Nanobody edits against a plant response regulatory domain

The target is a response regulatory domain-containing protein from Pentapetalae: MASAADQQQKFHVLAVDDSLIDRKLIERLVKAACSGDGVTVTVVDSGTKALRVVEEAEVNLIITDYSMPGMTGYDLLREIKGCSAFKHIPVVVVSSEDVPSRIRSCLSEGAEEFCLKPVRLADVKPHLLNAACKGRPATGLTPAVCGTV

The starting nanobody, numbered sequentially along its chain, is: DVQLVESGGGLVHPGGSLRLSCAASGRTDDIINMGWFRQAPGKDREFVAAIFRILGTTYYADSVQGRFTISRDNDKNSVYLQMNSLKPEDTAVYYCAARSRPSTSFEAEDFNYWGRGTQVTVSS

Predicted complex (target, then binder):
């Protein structure tokens, strides 16, 4: 086994939102929730770019906007959950609109949660703890906020 | 486990065409990426082409860009390599390869599964 670094990998969050402000907000919230030393955040502005990241790097949590041009957050969710290689990745969908049919569709397709904007630390933090603990011991992945058990 | 079986190799004249096929079987659900490598006598295996599962994004070695086309049938867990305008330097054993981990590196070490190879010979 040549890759001892794989046992010390950082928890990787992929944030997908066509709004620059919202991408920066999510990045800041994730870093704050994990104290920044055990997490990597990749931000992209489209669902297609998100799928490319997922195919090309390991991703442990996806936080996606619902309303994006072309591939919506719902479309992205379906692609992730419809692929055996990726369906284990938790997906949190965020939206500026409270539309019950969209909420039901996303949850039915396997979204971990549907959250209203503006995104808050309380919306992000539980998913970092939950994803970090799912079936994988994460030595050193528990920053002061994420590691509280 | 995953098994990869190549077919379609053979002897062709310069300028000719061949189509290679690779069928994957076994636990194929986790395969993210499939592709082709080749090995000429006395040389290391070198990357030829790869295709990703979801987006169908393709990558090619510079030496084959524009002449070779990789394609995929996800329902059959198969990939194909259409090789046009073949040159004597394309002579090699062509190996189907697959991997289950995301990466943009196309080194042989990054691929988990390998076929036995199929010979392509381009000669007058």
């Amino acid at each position: 086994m040549a890759s001892a670094a794989d046992q010390q990998q950082k928890f990787h969050v992929l944030a997908v939102d066509d709004s620059l402000i919202d991408r920066k907000l999510i990045e800041r919230l994730v870093k704050a929730a994990c104290s920044g030393d055990g997490v990597t955040v990749t931000v992209v502005d489209s669902g297609t770019k998100a799928l490319r990241v997922v195919e090309e790097a390991e991703v442990n949590l996806i936080i996606t906007d619902y309303s994006m041009p072309g591939m919506t957050g719902y479309d992205l969710l379906r692609e992730i959950k419809g692929c055996s290689a990726f369906k284990h990745i938790p997906v949190v969908v965020v939206s500026s609109e409270d539309v019950p049919s969209r909420i039901r569709s996303c949850l039915s397709e396997g979204a971990e949660e549907f959250c209203l904007k503006p995104v808050r630390l309380a919306d992000v933090k539980p998913h970092l703890l939950n994803a970090a603990c799912k079936g994988r011991p994460a030595t050193g992945l528990t920053p002061a906020v994420c590691g509280t058990v | 486990d995953v098994q990869l079986v190549e077919s379609g190799g053979g002897l062709v004249h310069p300028g000719g065409s061949l189509r290679l096929s690779c069928a994957a079987s076994g636990r194929t659900d986790d395969i993210i990426n499939m592709g082709w490598f080749r090995q000429a006598p006395g040389k290391d295996r070198e990357f030829v082409a790869a295709i990703f599962r979801i987006l169908g994004t393709t990558y090619y070695a510079d030496s084959v860009q524009g002449r070779f086309t990789i394609s995929r049938d996800n329902d059959k867990n198969s990939v194909y390599l259409q090789m046009n305008s073949l040159k004597p330097e394309d002579t090699a054993v062509y190996y189907c390869a697959a991997r289950s981990r995301p990466s943009t590196s196309f080194e042989a070490e990054d691929f988990n599964y390998w076929g036995r190879g199929t010979q392509v010979t381009v000669s007058s």

All structures and binding effects here are computed, and only experiments could confirm them.

1. S103P, in CDR3, comes out behind the starting design in the prediction. In the parent, the backbone of S103 hydrogen bonds to the backbone of target E56, while the mutant cannot be placed on the target reliably. Proline has no amide hydrogen to donate and restricts the backbone, so it may stop the loop from adopting the shape this pairing needs.

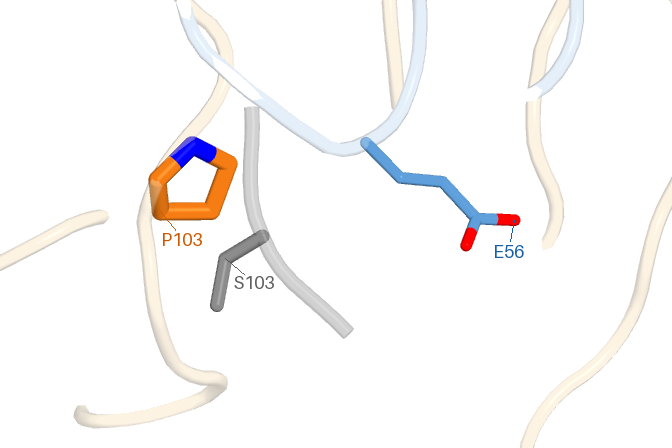
S103P beside target E56, with the old side chain in gray, the new one in orange and target residues in blue. Here and below, any dashes link polar atoms that lie close in one sampled model; only those that persist from model to model count as bonds in the text.

2. R53E, in CDR2, greatly reduces predicted binding. The parent's R53 lies against target C83 and makes a backbone hydrogen bond to target E55, but the mutant has no dependable binding position. The target carries E55, E56 and E58 close together, so turning a positive side chain negative probably introduces repulsion.

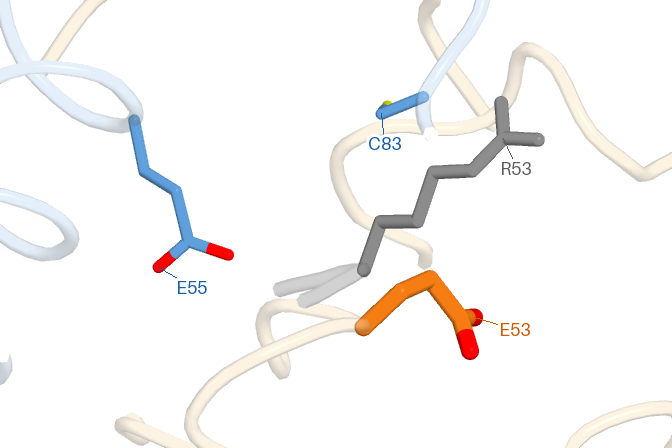
R53E with target E55 and C83.

3. T104S, in CDR3, scores above the parent in the prediction. Threonine rests against target E56, whereas serine forms a backbone-to-backbone hydrogen bond with it. The side chain does not make that bond itself, so the likely explanation is that removing threonine's branching methyl lets the main chain settle into a better position. This mutant becomes the parent.

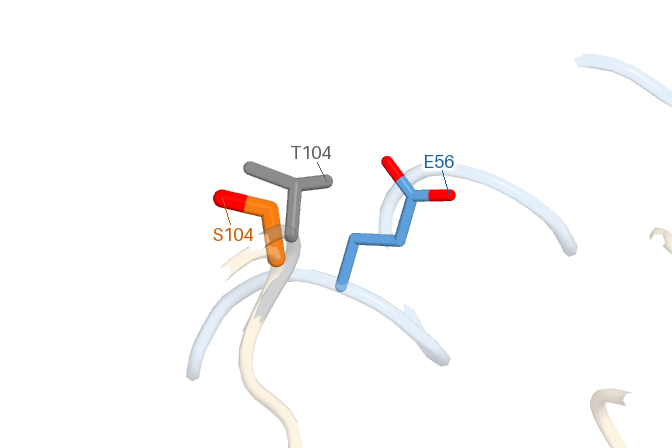
T104S next to target E56.

4. I54Y, in CDR2, is predicted to destabilize the complex severely. The parent's I54 nestles against target L51, E55 and F86, and its backbone hydrogen bonds to E55. With tyrosine, the model finds no convincing arrangement of the complex. The leucine and phenylalanine offer a greasy patch between a target helix and a loop, and a long ring with a polar tip is probably too much for that space.

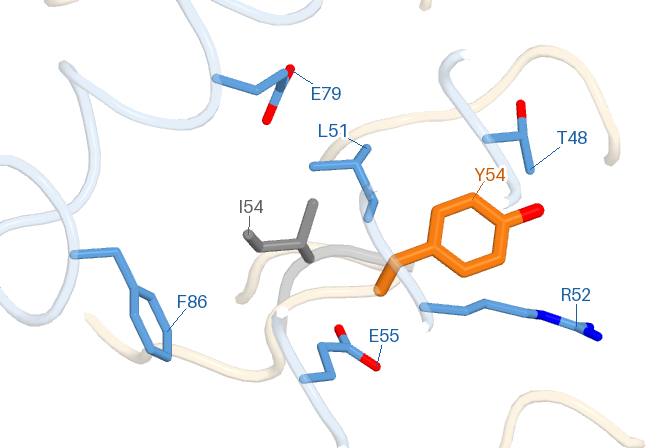
I54Y among target T48, L51, R52, E55, E79 and F86.

5. Y59W, also in CDR2, falls far behind the parent in the prediction. Tyrosine hydrogen bonds to target R52 and E56, while tryptophan only grazes E56. The changes spread, too: binder R53 loses its backbone hydrogen bond to target E55, and binder P102 loses contact with target E58. That suggests the bulky indole pushes the nanobody out of alignment, which may matter more than the missing hydroxyl.

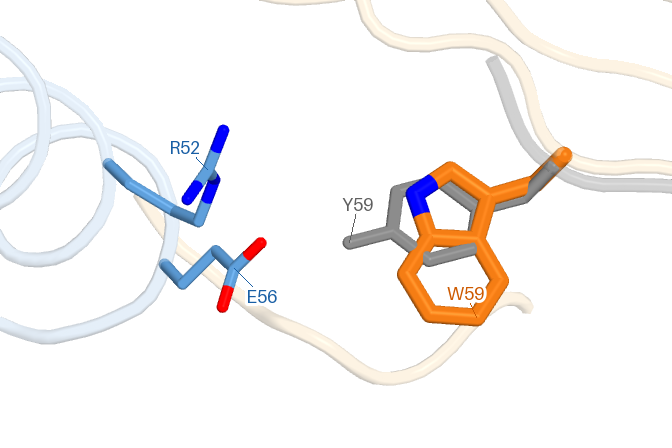
Y59W with target R52 and E56.

6. S103A reduces predicted binding. In this parent, which carries T104S, S103 only brushes target E55 and E56, and alanine does the same. The visible difference is elsewhere, as binder R53 loses its backbone hydrogen bond to target E55. Serine may help hold CDR3 in a useful shape, though the contacts at this position do not explain the drop.

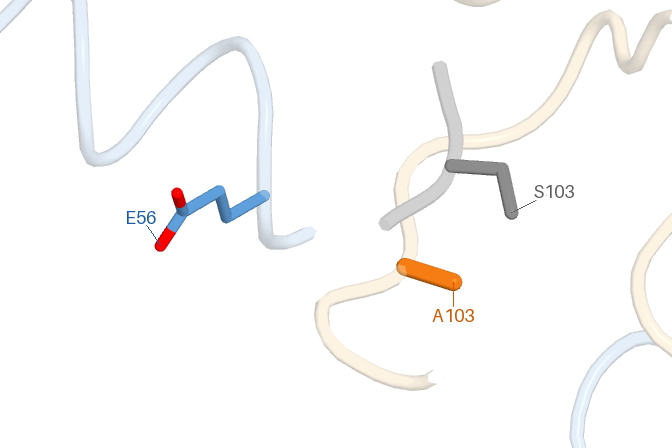
S103A beside target E56.

7. I32V, in CDR1, improves predicted binding. Isoleucine contacts target E55, A85 and F86, and valine keeps E55 and F86 while giving up A85. The side chain is still branched and hydrophobic but one carbon shorter, so it may sit more comfortably against the target loop. The contacts alone show no obvious gain. I32V joins T104S in the parent.

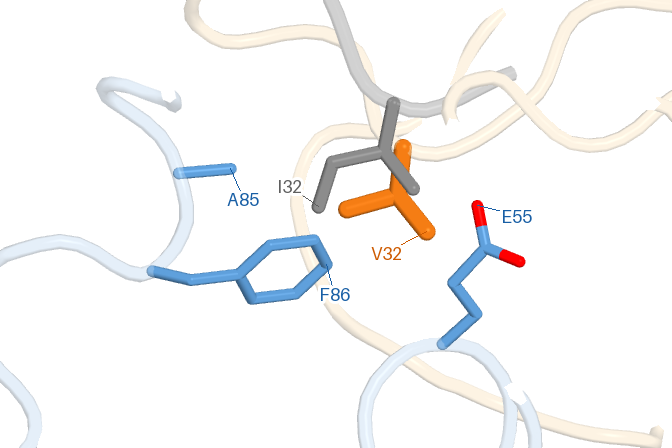
I32V with target E55, A85 and F86.

8. F52R, in CDR2, scores below the parent in the prediction. Phenylalanine lies across target E55 and E56. Arginine stays against E55 and hydrogen bonds to its backbone, but leaves E56. Binder D29 gains contact and a backbone hydrogen bond with target S84, and binder R53 gains contact with target C83. In exchange, binder V32 separates from target E55, binder L55 separates from target T48, and binder Y59 loses its hydrogen bond to target R52. A positive charge looks attractive beside glutamates, yet the flat ring seems to seat the nanobody better.

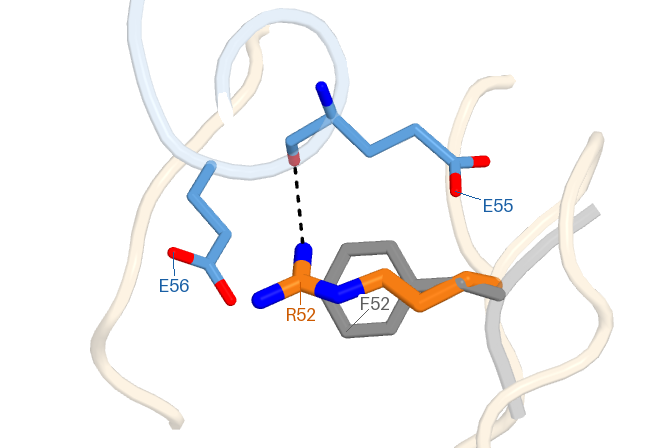
F52R beside target E55 and E56.

9. S103P, now on the parent carrying I32V+T104S, lands far behind in the prediction. Serine has glancing contact with target E55, E56 and A57, and proline retains only a light touch on E56. Binder D29 gains a backbone hydrogen bond to target S84, but binder S104 loses its backbone pairing with target E56. Proline thus appears to distort the neighboring main chain, undoing the bond that came with T104S.

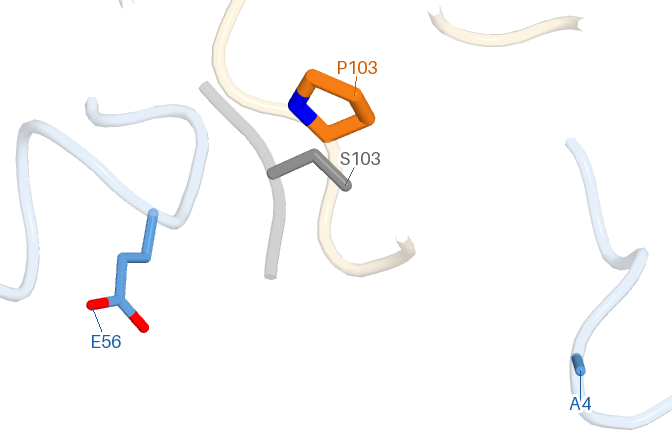
S103P with target A4 and E56.

10. L55I, in CDR2, is predicted to destabilize the complex. Leucine sits against T48, L51 and R52 on the target helix. Isoleucine keeps T48, L51 and the backbone hydrogen bond to target E55, but its side chain contacts E55 in place of R52. Binder S103 gains a backbone pairing with target E55, while binder Y59 loses its hydrogen bond to target R52. The two side chains are isomers, so shape is the probable cause: branching nearer the backbone seems to fit this helix less well.

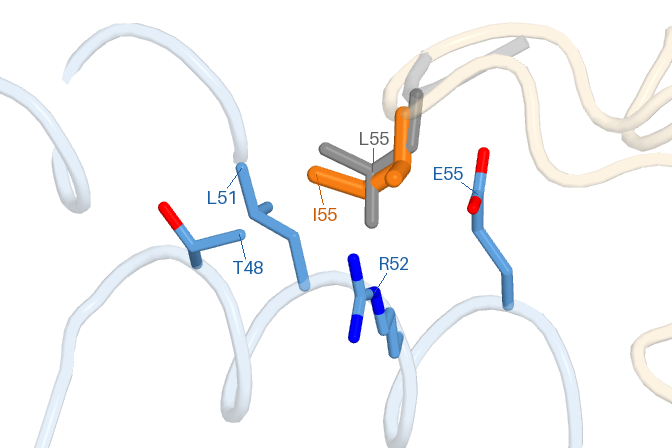
L55I against target T48, L51, R52 and E55.

11. With L55P, predicted binding is sharply reduced. The parent's leucine provides both contact with the target helix and a backbone hydrogen bond to target E55, and the mutant has no trustworthy placement. Proline cannot reach as far as leucine or donate a backbone hydrogen bond, so it likely compromises both roles.

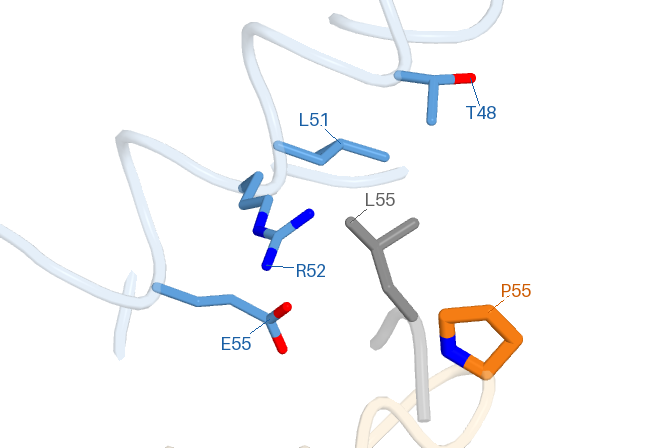
L55P overlaid on the parent's pose, with target T48, L51, R52 and E55.

12. D29T, in CDR1, leaves predicted binding essentially unchanged. Aspartate skims target C83, S84 and A85, while threonine forms a hydrogen bond to S84. Either small polar residue seems acceptable beside this loop, perhaps because a bond at the edge of the interface merely replaces one to water. The parent keeps D29.

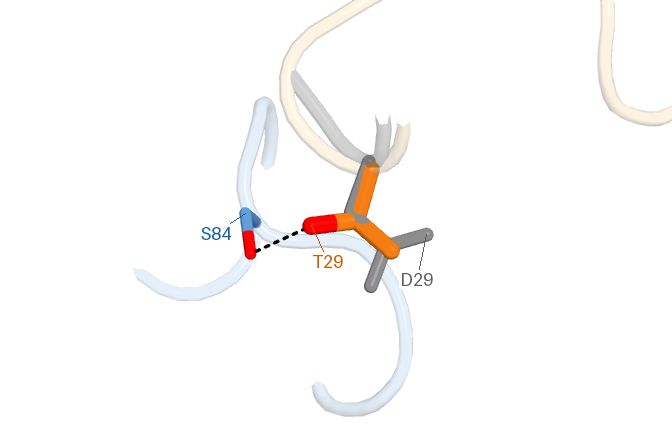
D29T next to target S84.

13. Y59H comes out about level with the parent in the prediction. Tyrosine's hydrogen bonds to target R52 and E56 disappear, and histidine makes no lasting contact with the target. Those bonds therefore appear dispensable, which supports reading the Y59W result as a problem of bulk. The parent retains Y59.

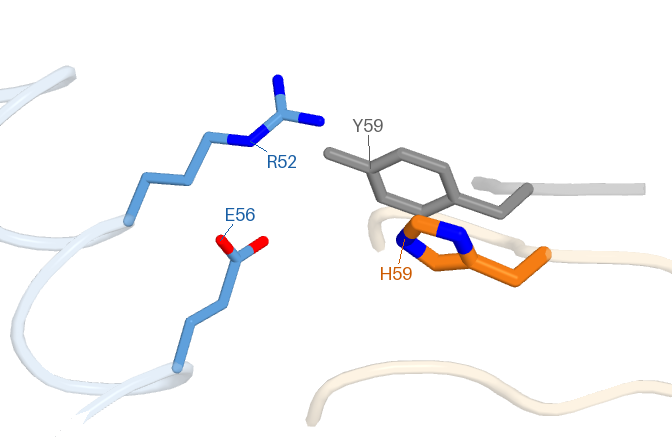
Y59H with target R52 and E56.

14. P102K, in CDR3, scores far below the parent in the prediction. Proline fits along target E55, E56, A57 and E58, where the helix gives way to a loop. With lysine, the model cannot settle on a binding position. Although its charge complements the glutamates, a long flexible chain probably cannot replace a compact ring that both contacts the target and stiffens CDR3.

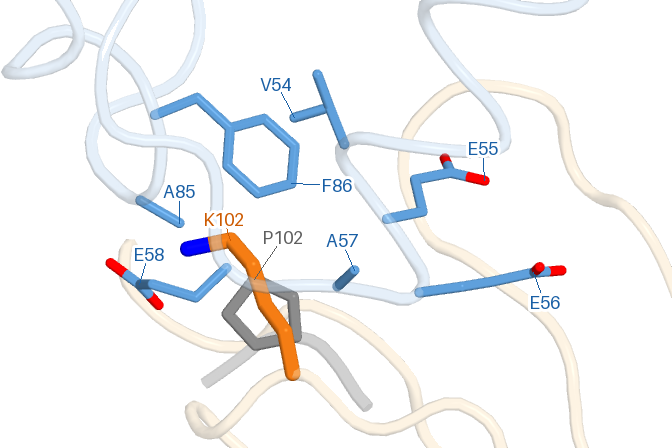
P102K among target V54, E55, E56, A57, E58, A85 and F86.

15. D30V, in CDR1, makes no appreciable difference to predicted binding. Aspartate hydrogen bonds to target S84, whereas valine only just reaches target A85, and binder D29 comes into closer contact with S84. The small gains may offset the lost bond, or that bond may contribute little. The edit is not carried forward.

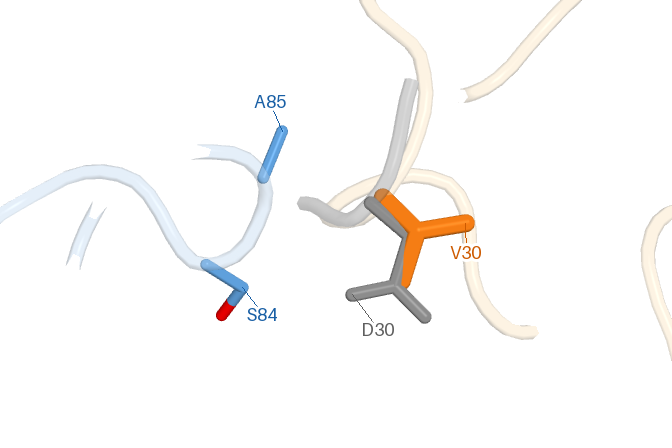
D30V beside target S84 and A85.

16. I54R puts the mutant far behind in the prediction. Isoleucine's contacts with target L51, E55 and F86 give way to a complex with no well-defined arrangement. As with tyrosine, a longer and more polar side chain seems poorly suited to this hydrophobic patch, even with a glutamate nearby to attract the charge.

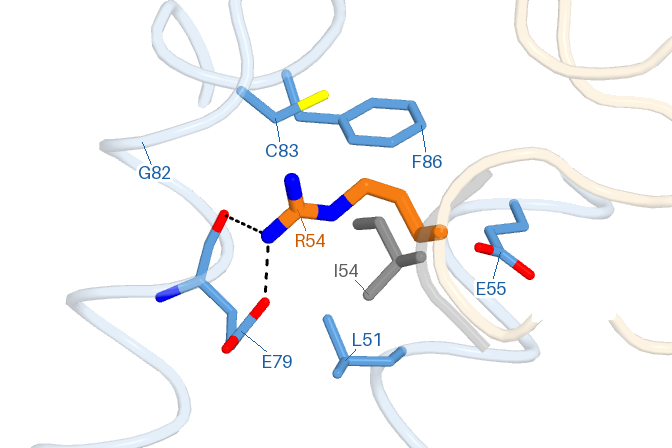
I54R among target L51, E55, E79, G82, C83 and F86.

17. D30W is predicted to stabilize the complex. Tryptophan trades aspartate's hydrogen bond to target S84 for broader contact with S84 and A85. Binder D29 now hydrogen bonds to S84, and binder R53 gains contact with target C83. Since valine made no difference, removing the negative charge is probably not enough, and the benefit more likely comes from the large ring covering the loop. This edit is kept.

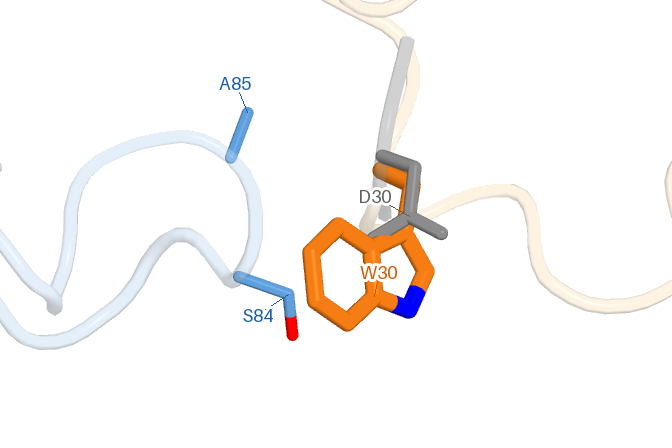
D30W against target S84 and A85.

The best design overall is D30W+I32V+T104S, which comes out far ahead of the start in the prediction, with moderate confidence in its modelled interface.

Its sequence is: DVQLVESGGGLVHPGGSLRLSCAASGRTDWIVNMGWFRQAPGKDREFVAAIFRILGTTYYADSVQGRFTISRDNDKNSVYLQMNSLKPEDTAVYYCAARSRPSSSFEAEDFNYWGRGTQVTVSS

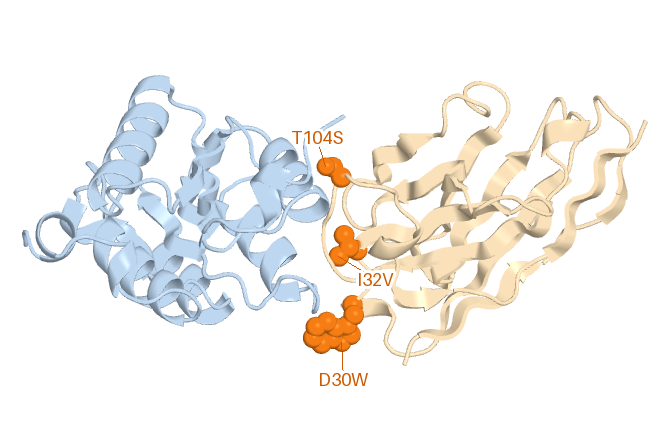
The final complex, with the target in pale blue, the binder in pale orange and the side chains that differ from the start as orange spheres.

For this target, the predictions favor a binder that fits closely around the helix end at E55 and E56 and reaches the nearby C83 to F86 loop. CDR2 carries much of that fit. It does best with a compact hydrophobe, I54, against target L51 and F86, with L55 along target T48, L51 and R52, and with the ring of F52 over target E55 and E56. Binder R53 is strongly preferred to glutamate, and the backbones of binder residues 53 to 55 all hydrogen bond to target E55.

In CDR3, the predictions favor a rigid P102 followed by serines at 103 and 104, whose backbones pair with target E55 and E56 in the final model. Binder R101 forms a salt bridge with target E58, though no mutant tests its importance. In CDR1, a small hydrophobe at 32 suits target F86, and a broad aromatic at 30 suits target S84 and A85. There is some freedom at binder position 29, which accepts aspartate or threonine, and at 59, which accepts tyrosine or histidine.

The changes to avoid, on these predictions, are proline at binder 55 or 103, long polar side chains at 54, tryptophan at 59 and a negative charge at 53. Even isoleucine at 55 or alanine at 103 carries a cost. The acidic surface is also no reason to add positive charge indiscriminately, since arginine at 52 or 54 and lysine at 102 all reduce predicted binding when they replace a close-fitting nonpolar residue.